# Mutations in a nanobody against a DUF3562 protein

The target is the DUF3562 domain-containing protein of *Paraherbaspirillum soli*.

Target sequence: MLNKALYTDSQDHLRHLHYIKLLAEELKRPVQEITPVYEEILMLLKEQAQIHDYLAIFVSRRVRLTFHKISQARSAGQDWRQLI

Starting nanobody: QVQLQESGGGLVQAGGSLRLSCAAAGRINSNYFVGWFRQAPGKEREFVGTMDWGTGNTYYADSVKGRFIISRDNAKNTVYLQMNSLKPEDTAVYYCAAERPTRSLARIDFYWGQGTQVTVSS

Predicted structure:
């Protein structure tokens, strides 16, 4: 495969997309800003978790924590990857 | 560190109800999710539901929505699973599980209880 499969299938992708959209509404940020953070955390946690069907809940919590840290990090150029 | 002890399992007829308890020893705070998983013989452990300790929000697997209710007693450091309208397919060992993010958000580690058997007869 040319790229690592982050999503098992299209139903899995739609499930995670649902959570991304909810986070965007909750955090008042565009989906485009949420998605890369969500997908990075999902990639990192998928290697560890045996409970794949509900991983989105644990990813979503970590996304919230990341954006909380971003809001507190007022310095220019802060890379959110360093906050994970 | 958190130690978890489940109780309340047993034999119940289909359509019946049962309440499980999970007493936590150690510090549980607003950073924890505390909830329930189950494992039937020959199957993988599966998610049942969890509670965000900080907000009180609950999340459930589709297979149990509307039948199972998670609640807590903060004073007793205890989480409950009220199981209603039980079916034979609910037969499993039920595990209490606690999780909080570490300093690195790239890790997930559960504290697990020892499990309590629930058997639903037809």
């Amino acid at each position: 495969m040319l790229n690592k499969a982050l999503y098992t299938d299209s139903q899995d992708h739609l499930r995670h997309l649902h959570y991304i959209k909810l986070l965007a509404e909750e955090l008042k940020r565009p989906v485009q800003e949420i998605t890369p953070v969500y997908e990075e955390i999902l990639m990192l946690l998928k290697e560890q978790a045996q409970i794949h069907d509900y991983l989105a809940i644990f990813v979503s919590r970590r996304v919230r924590l990341t954006f909380h840290k971003i809001s507190q990090a007022r310095s220019a150029g802060q890379d959110w990857r360093q906050l994970i | 560190q958190v130690q978890l002890q489940e109780s309340g399992g047993g034999l119940v007829q289909a359509g019946g109800s049962l309440r499980l308890s999970c007493a936590a020893a150690g510090r549980i705070n607003s950073n924890y999710f505390v909830g329930w998983f189950r494992q039937a013989p020959g199957k993988e452990r599966e998610f049942v539901g969890t509670m965000d300790w900080g907000t009180g929000n609950t999340y459930y697997a589709d297979s149990v929505k509307g039948r199972f209710i998670i609640s807590r007693d903060n004073a007793k450091n205890t989480v409950y699973l009220q199981m209603n309208s039980l079916k034979p397919e609910d037969t499993a060992v039920y595990y209490c599980a606690a999780e909080r993010p570490t300093r690195s958000l790239a890790r997930i580690d559960f504290y697990w209880g020892q499990g309590t058997q629930v058997t639903v007869s037809s």

All structures and effects reported here are computed predictions, not measurements.

## CDR3 and nearby loops

The first candidate changes Y to G at position 32, S to R at position 104 and I to L at position 108, numbered sequentially along the binder. Its predicted affinity rises above the starting design's, and all three mutations are kept. R104 rests against target I84, which serine only grazed, L108 trades target L45 for I51, and position 32 remains marginal. The salt bridge to target R61 passes from binder E99 to D52. No single mutation can be credited.

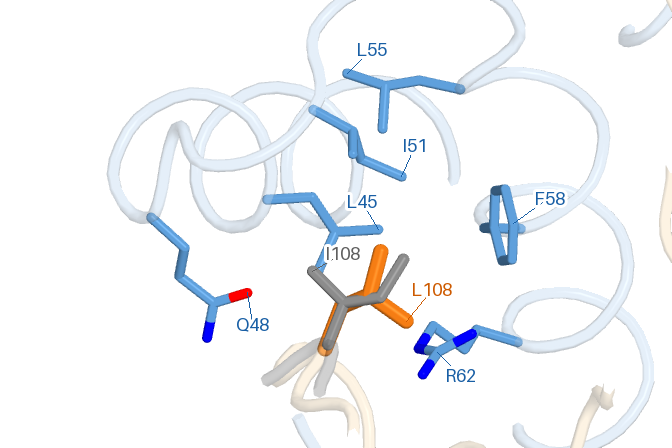
I to L at position 108, with the old side chain gray, the new one orange, and target residues including L45, Q48, I51 and F58 blue. These views use one predicted model apiece and draw its polar contacts as dashes; the discussion ignores those that don't recur across predictions.

If L to Y at position 105 and L to F at position 108 are applied, binding is predicted to go down. Y105 loses target K69. F108 reaches more target residues, including L45, A49 and L55, but binder F110 loses target I51 and F58. The larger rings may disturb neighboring packing.

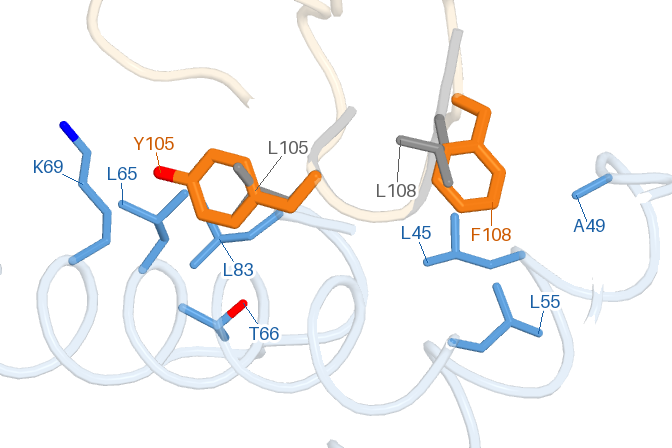
L to Y at position 105 and L to F at position 108, with target L45, A49, L55, L65, T66, K69 and L83.

With R to D at position 107, predicted affinity is maintained, and the mutation is not kept. Aspartate retains the backbone hydrogen bond to target R62 and adds a hydrogen bond to target Q48. Meanwhile, binder L105 switches its backbone pairing from target L83 to I84, and binder R104 loses I84. These gains and losses may cancel.

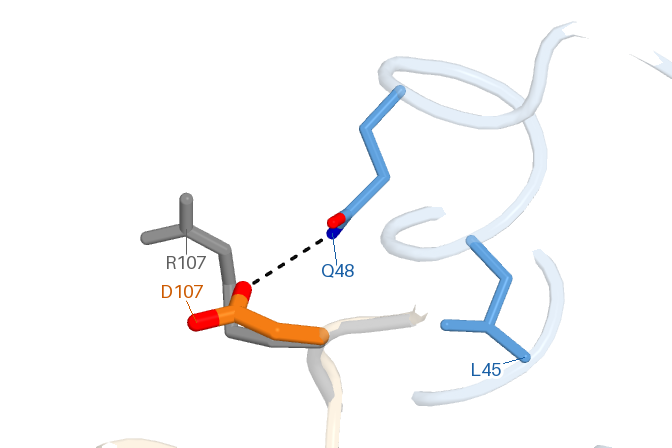
R to D at position 107, beside target L45 and Q48.

The candidate with Y to E at position 59 and L to W at position 108 sinks below the best design so far in predicted affinity. E59 still touches target I57. W108 hydrogen bonds to the backbone of target L45, but gives up leucine's contact with target I51 and its backbone hydrogen bond to target Q48. Either those losses or a charge beside hydrophobic I57 could be responsible.

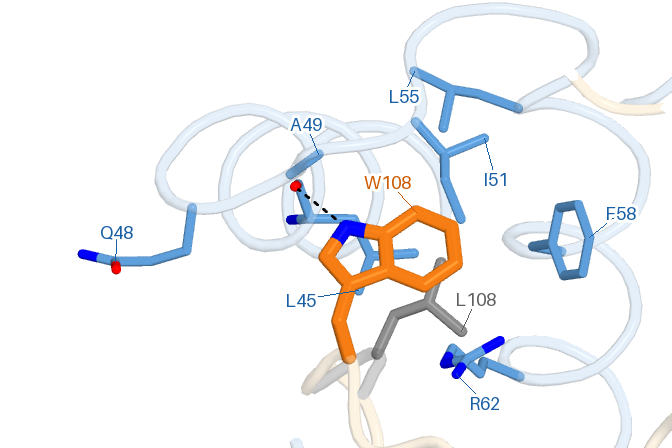
L to W at position 108, among target L45, Q48, I51, L55 and F58.

If R to M at position 104 is applied, binding is expected to stay flat, so arginine remains. Methionine lies against target I84 as arginine does, although binder L105 loses target L83 and binder A106 loses target I41. A long side chain apparently serves here even without a positive charge.

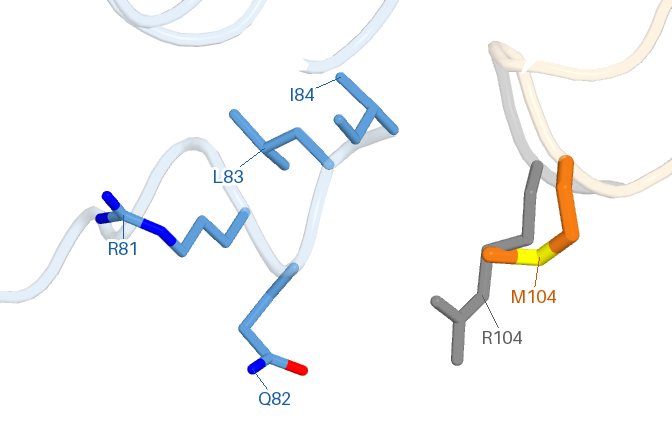
R to M at position 104, near target R81, Q82, L83 and I84.

With R to S at position 104 and R to P at position 107, predicted affinity decreases sharply. Serine loses target I84, while proline touches target Q48 but lacks the former backbone hydrogen bond to target R62. The binder shifts, and its D52 no longer pairs with target R61. Proline's rigid backbone may reshape the loop, though its effect is not isolated.

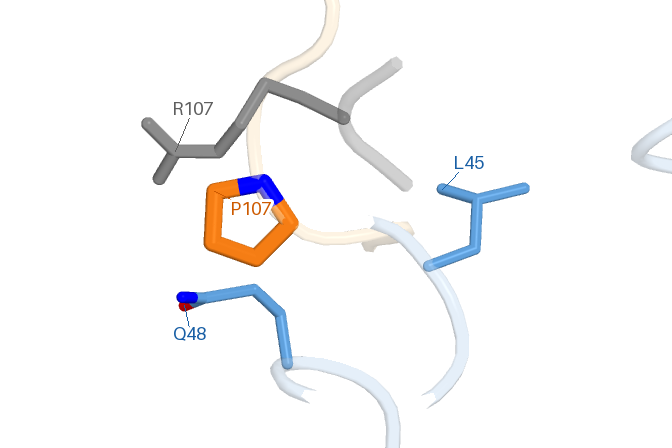
R to P at position 107, beside target L45 and Q48.

The candidate with L to I at position 105 and F to G at position 110 rises above the best design so far in predicted affinity, and both mutations carry forward. I105 keeps leucine's contacts with target L65, T66, K69, L83 and I84 and adds packing against target R62. G110 gives up the ring's contacts with target I51 and F58, and binder L108 also leaves them and settles against target Q48. Framework R45 of the binder now meets I51. Removing the ring may let its neighbors fit better, but either mutation could supply the gain.

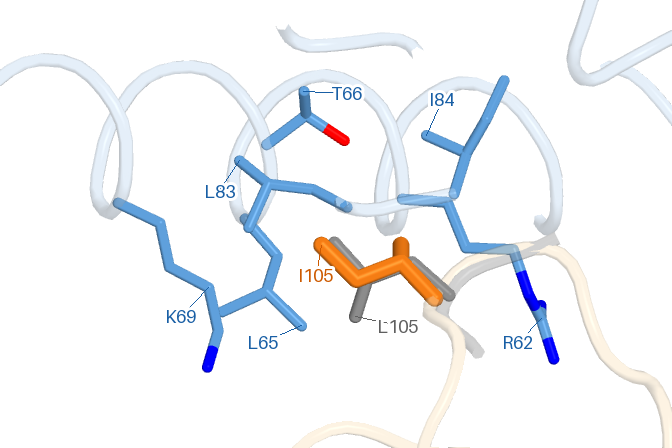
L to I at position 105, among target R62, L65, T66, K69, L83 and I84.

## Contacts around target I57 and the C-terminus

If F to I at position 33 is applied, binding is predicted to go down steeply. In CDR1, F33 lies against target I57, F58 and R61; with isoleucine, the binder cannot be placed reliably. A shorter, branched side chain probably cannot cover the surface that a flat ring does.

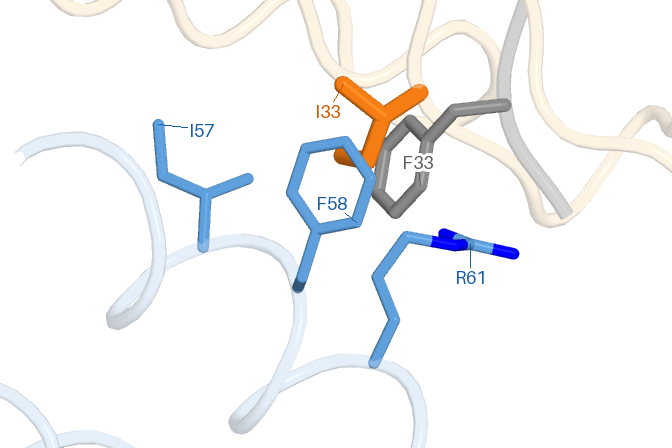
F to I at position 33, facing target I57, F58 and R61.

With N to L at position 31, Y to E at position 59 and R to K at position 104, predicted affinity decreases greatly. L31 loses asparagine's faint contacts with target R61 and L65, and E59 comes away from target I57. K104 preserves arginine's contact with target I84 and its hydrogen bond to the backbone of target Q82. Suspicion therefore falls on the other two mutations, especially as both candidates containing E59 fare worse.

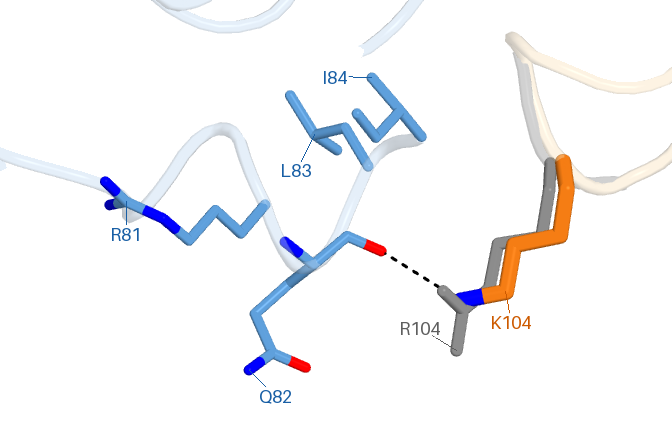
R to K at position 104, near target R81, Q82, L83 and I84.

The candidate with R to D at position 104 sinks far below the best design so far in predicted affinity. No dependable complex emerges, so its contacts are unknown. Aspartate may be too short and polar to cover target I84 as arginine, methionine and lysine do, and the carboxylate ending the target chain could repel it.

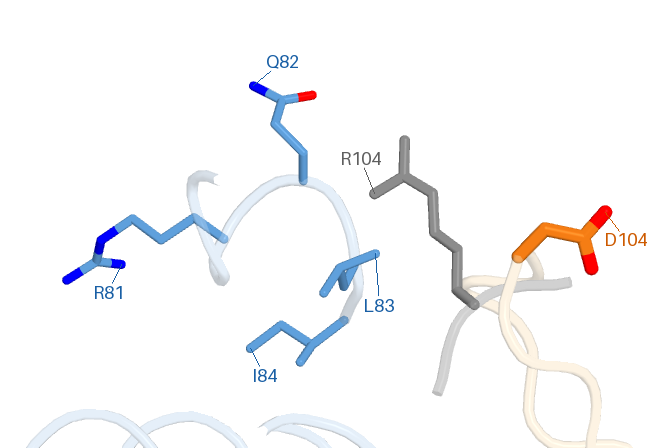
R to D at position 104, overlaid on the earlier design's pose, with target R81, Q82, L83 and I84.

If F to W at position 33 is applied, binding is expected to drop sharply. Phenylalanine's packing against target I57, F58 and R61 gives way to an uncertain arrangement. Together with the isoleucine result, this suggests a site selective for shape, where a fused double ring is too bulky.

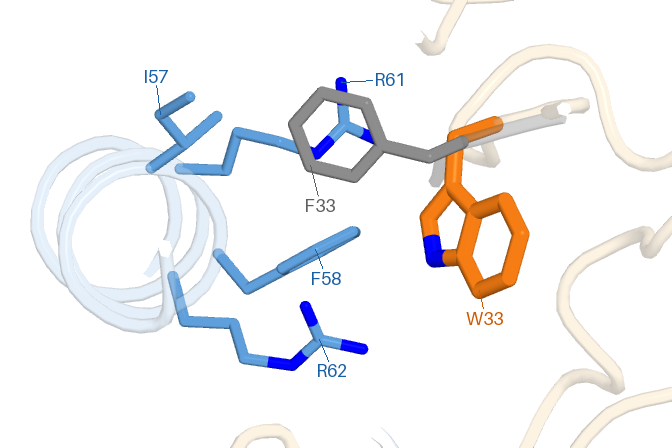
F to W at position 33, facing target I57, F58, R61 and R62.

## Contacts around target Q48, R61 and R62

With D to N at position 52, I to V at position 105 and L to F at position 108, predicted affinity decreases steeply. The modelled complex is too uncertain to show why. Asparagine removes the charge that pairs with target R61, valine shortens a well-surrounded side chain, and phenylalanine adds bulk near target L45 and Q48. Any of these could contribute.

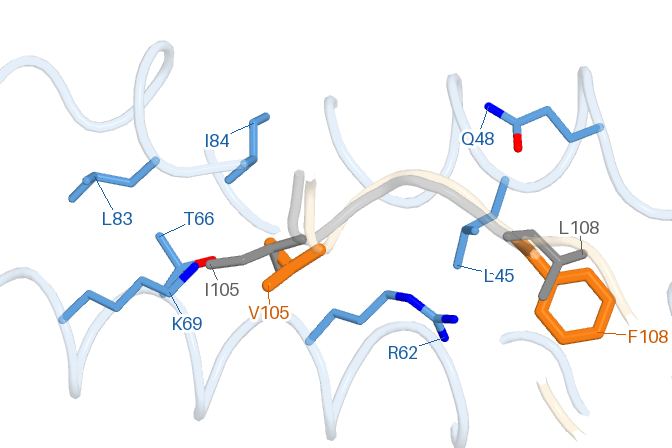
I to V at position 105 and L to F at position 108, with target L45, Q48, R62, T66, K69, L83 and I84.

The candidate with F to Y at position 33 and L to V at position 108 stays level with the best design so far in predicted affinity and is not adopted. Y33 retains the ring's contacts and adds a hydrogen bond to the backbone of target I57. V108 keeps target L45 and Q48 but loses A49. Both conservative mutations appear tolerated, although one could offset the other.

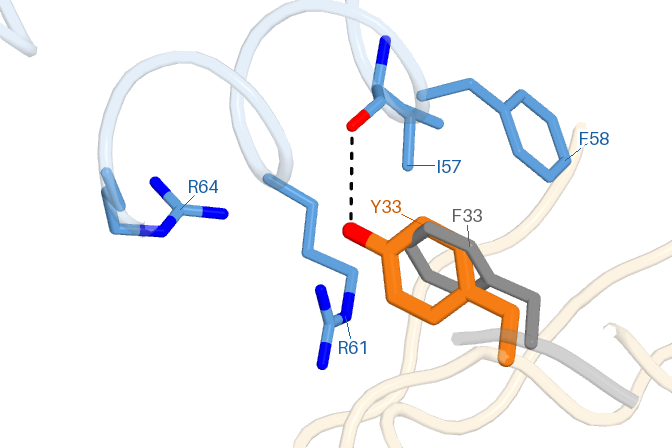
F to Y at position 33, facing target I57, F58, R61 and R64.

If Y to V at position 59 and E to D at position 99 are applied, binding is predicted to fall greatly. Beforehand, Y59 rests on target I57 and E99 forms a salt bridge with target R62. Both replacements are shorter and may fail to reach, but no trustworthy structure is available to confirm this.

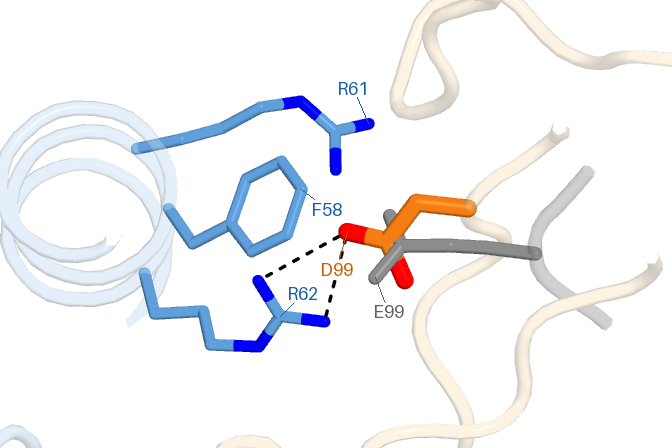
E to D at position 99, near target F58, R61 and R62.

With L to E at position 108, predicted affinity decreases sharply, and the binder has no well-defined placement. Leucine sits among target L45, Q48 and A49. Burying a carboxylate in this largely nonpolar spot probably costs too much in lost hydration.

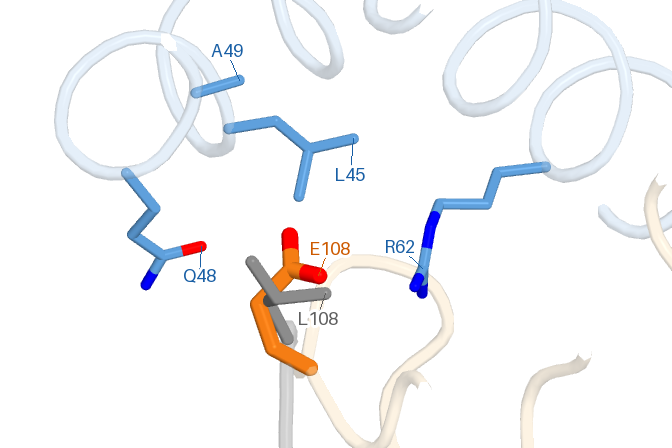
L to E at position 108, among target L45, Q48, A49 and R62.

The candidate with N to R at position 31, R to I at position 104 and A to I at position 106 falls far below the best design so far in predicted affinity. Its contacts cannot be assigned reliably. A106 normally nestles against target I41, L44 and I84 while its backbone bonds to target Q48 and I84, so isoleucine may crowd it. Placing R31 near the like charge of target R61, or losing binder R104, could also matter.

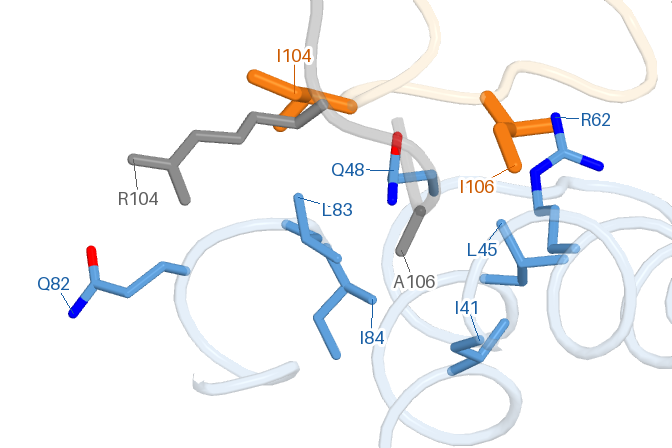
A to I at position 106 and R to I at position 104, overlaid on the earlier design's pose, with target I41, Q48, Q82 and I84.

If L to I at position 108 is applied, binding is predicted to go up, and this return to the starting residue is kept. I108 retains target L45 and the backbone hydrogen bond to target Q48, while shedding packing against Q48 and A49. Elsewhere, binder T50 gains target F58. Isoleucine's branching may seat the loop better, though the contacts do not clearly explain the gain.

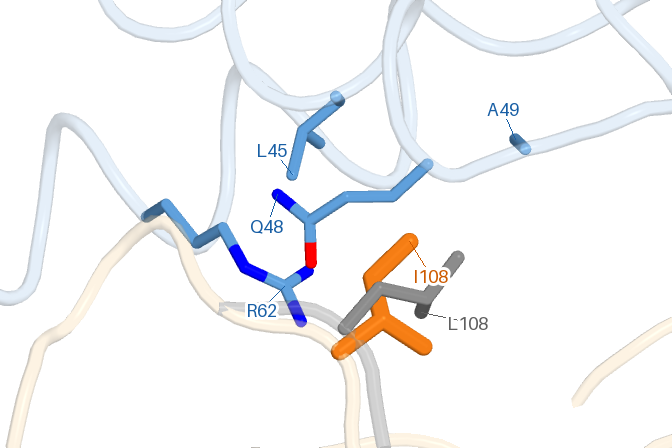
L to I at position 108, among target L45, Q48, A49 and R62.

## The whole interface

This last candidate is the best overall, with a confidently modelled interface and predicted binding far better than at the start. It carries Y to G at position 32, S to R at position 104, L to I at position 105 and F to G at position 110.

Final sequence: QVQLQESGGGLVQAGGSLRLSCAAAGRINSNGFVGWFRQAPGKEREFVGTMDWGTGNTYYADSVKGRFIISRDNAKNTVYLQMNSLKPEDTAVYYCAAERPTRRIARIDGYWGQGTQVTVSS

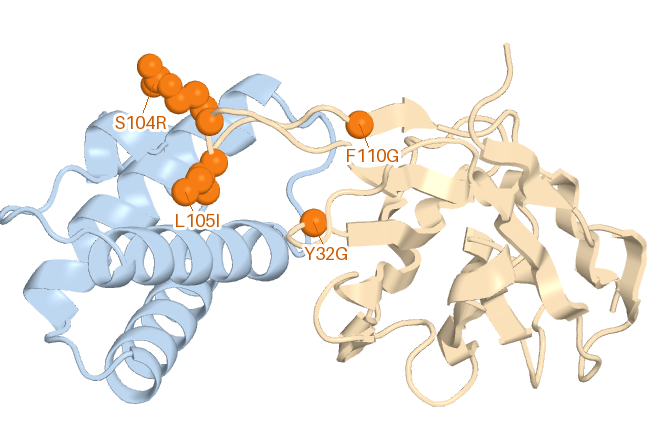
The final complex, with the target pale blue, the binder pale orange and side chains that differ from the start as orange spheres.

The predictions favor a CDR3 whose backbone, from positions 105 to 108, hydrogen bonds to target Q48, R62, L83 and I84. Its preferred side chains are aliphatic: isoleucine at 105 against target L65, T66 and K69, alanine at 106 against target I41 and L44, and isoleucine at 108 against target L45. Position 104 suits a long side chain, such as arginine or methionine, over target I84, while position 110 needs no ring when paired with I105.

They also favor phenylalanine, or possibly tyrosine, at position 33 against target I57, F58 and R61. The best design retains Y59 on target I57, E99 paired with target R62, and framework F37, R45 and F47 around target I51 and Y54, although none of these is tested alone.

The clearest choices to avoid, according to the predictions, are isoleucine or tryptophan at 33, aspartate at 104 and glutamate at 108. Evidence from combined mutations also argues, less firmly, against aromatic residues at 108, proline at 107, extra bulk at 106 and smaller side chains at 59 and 99.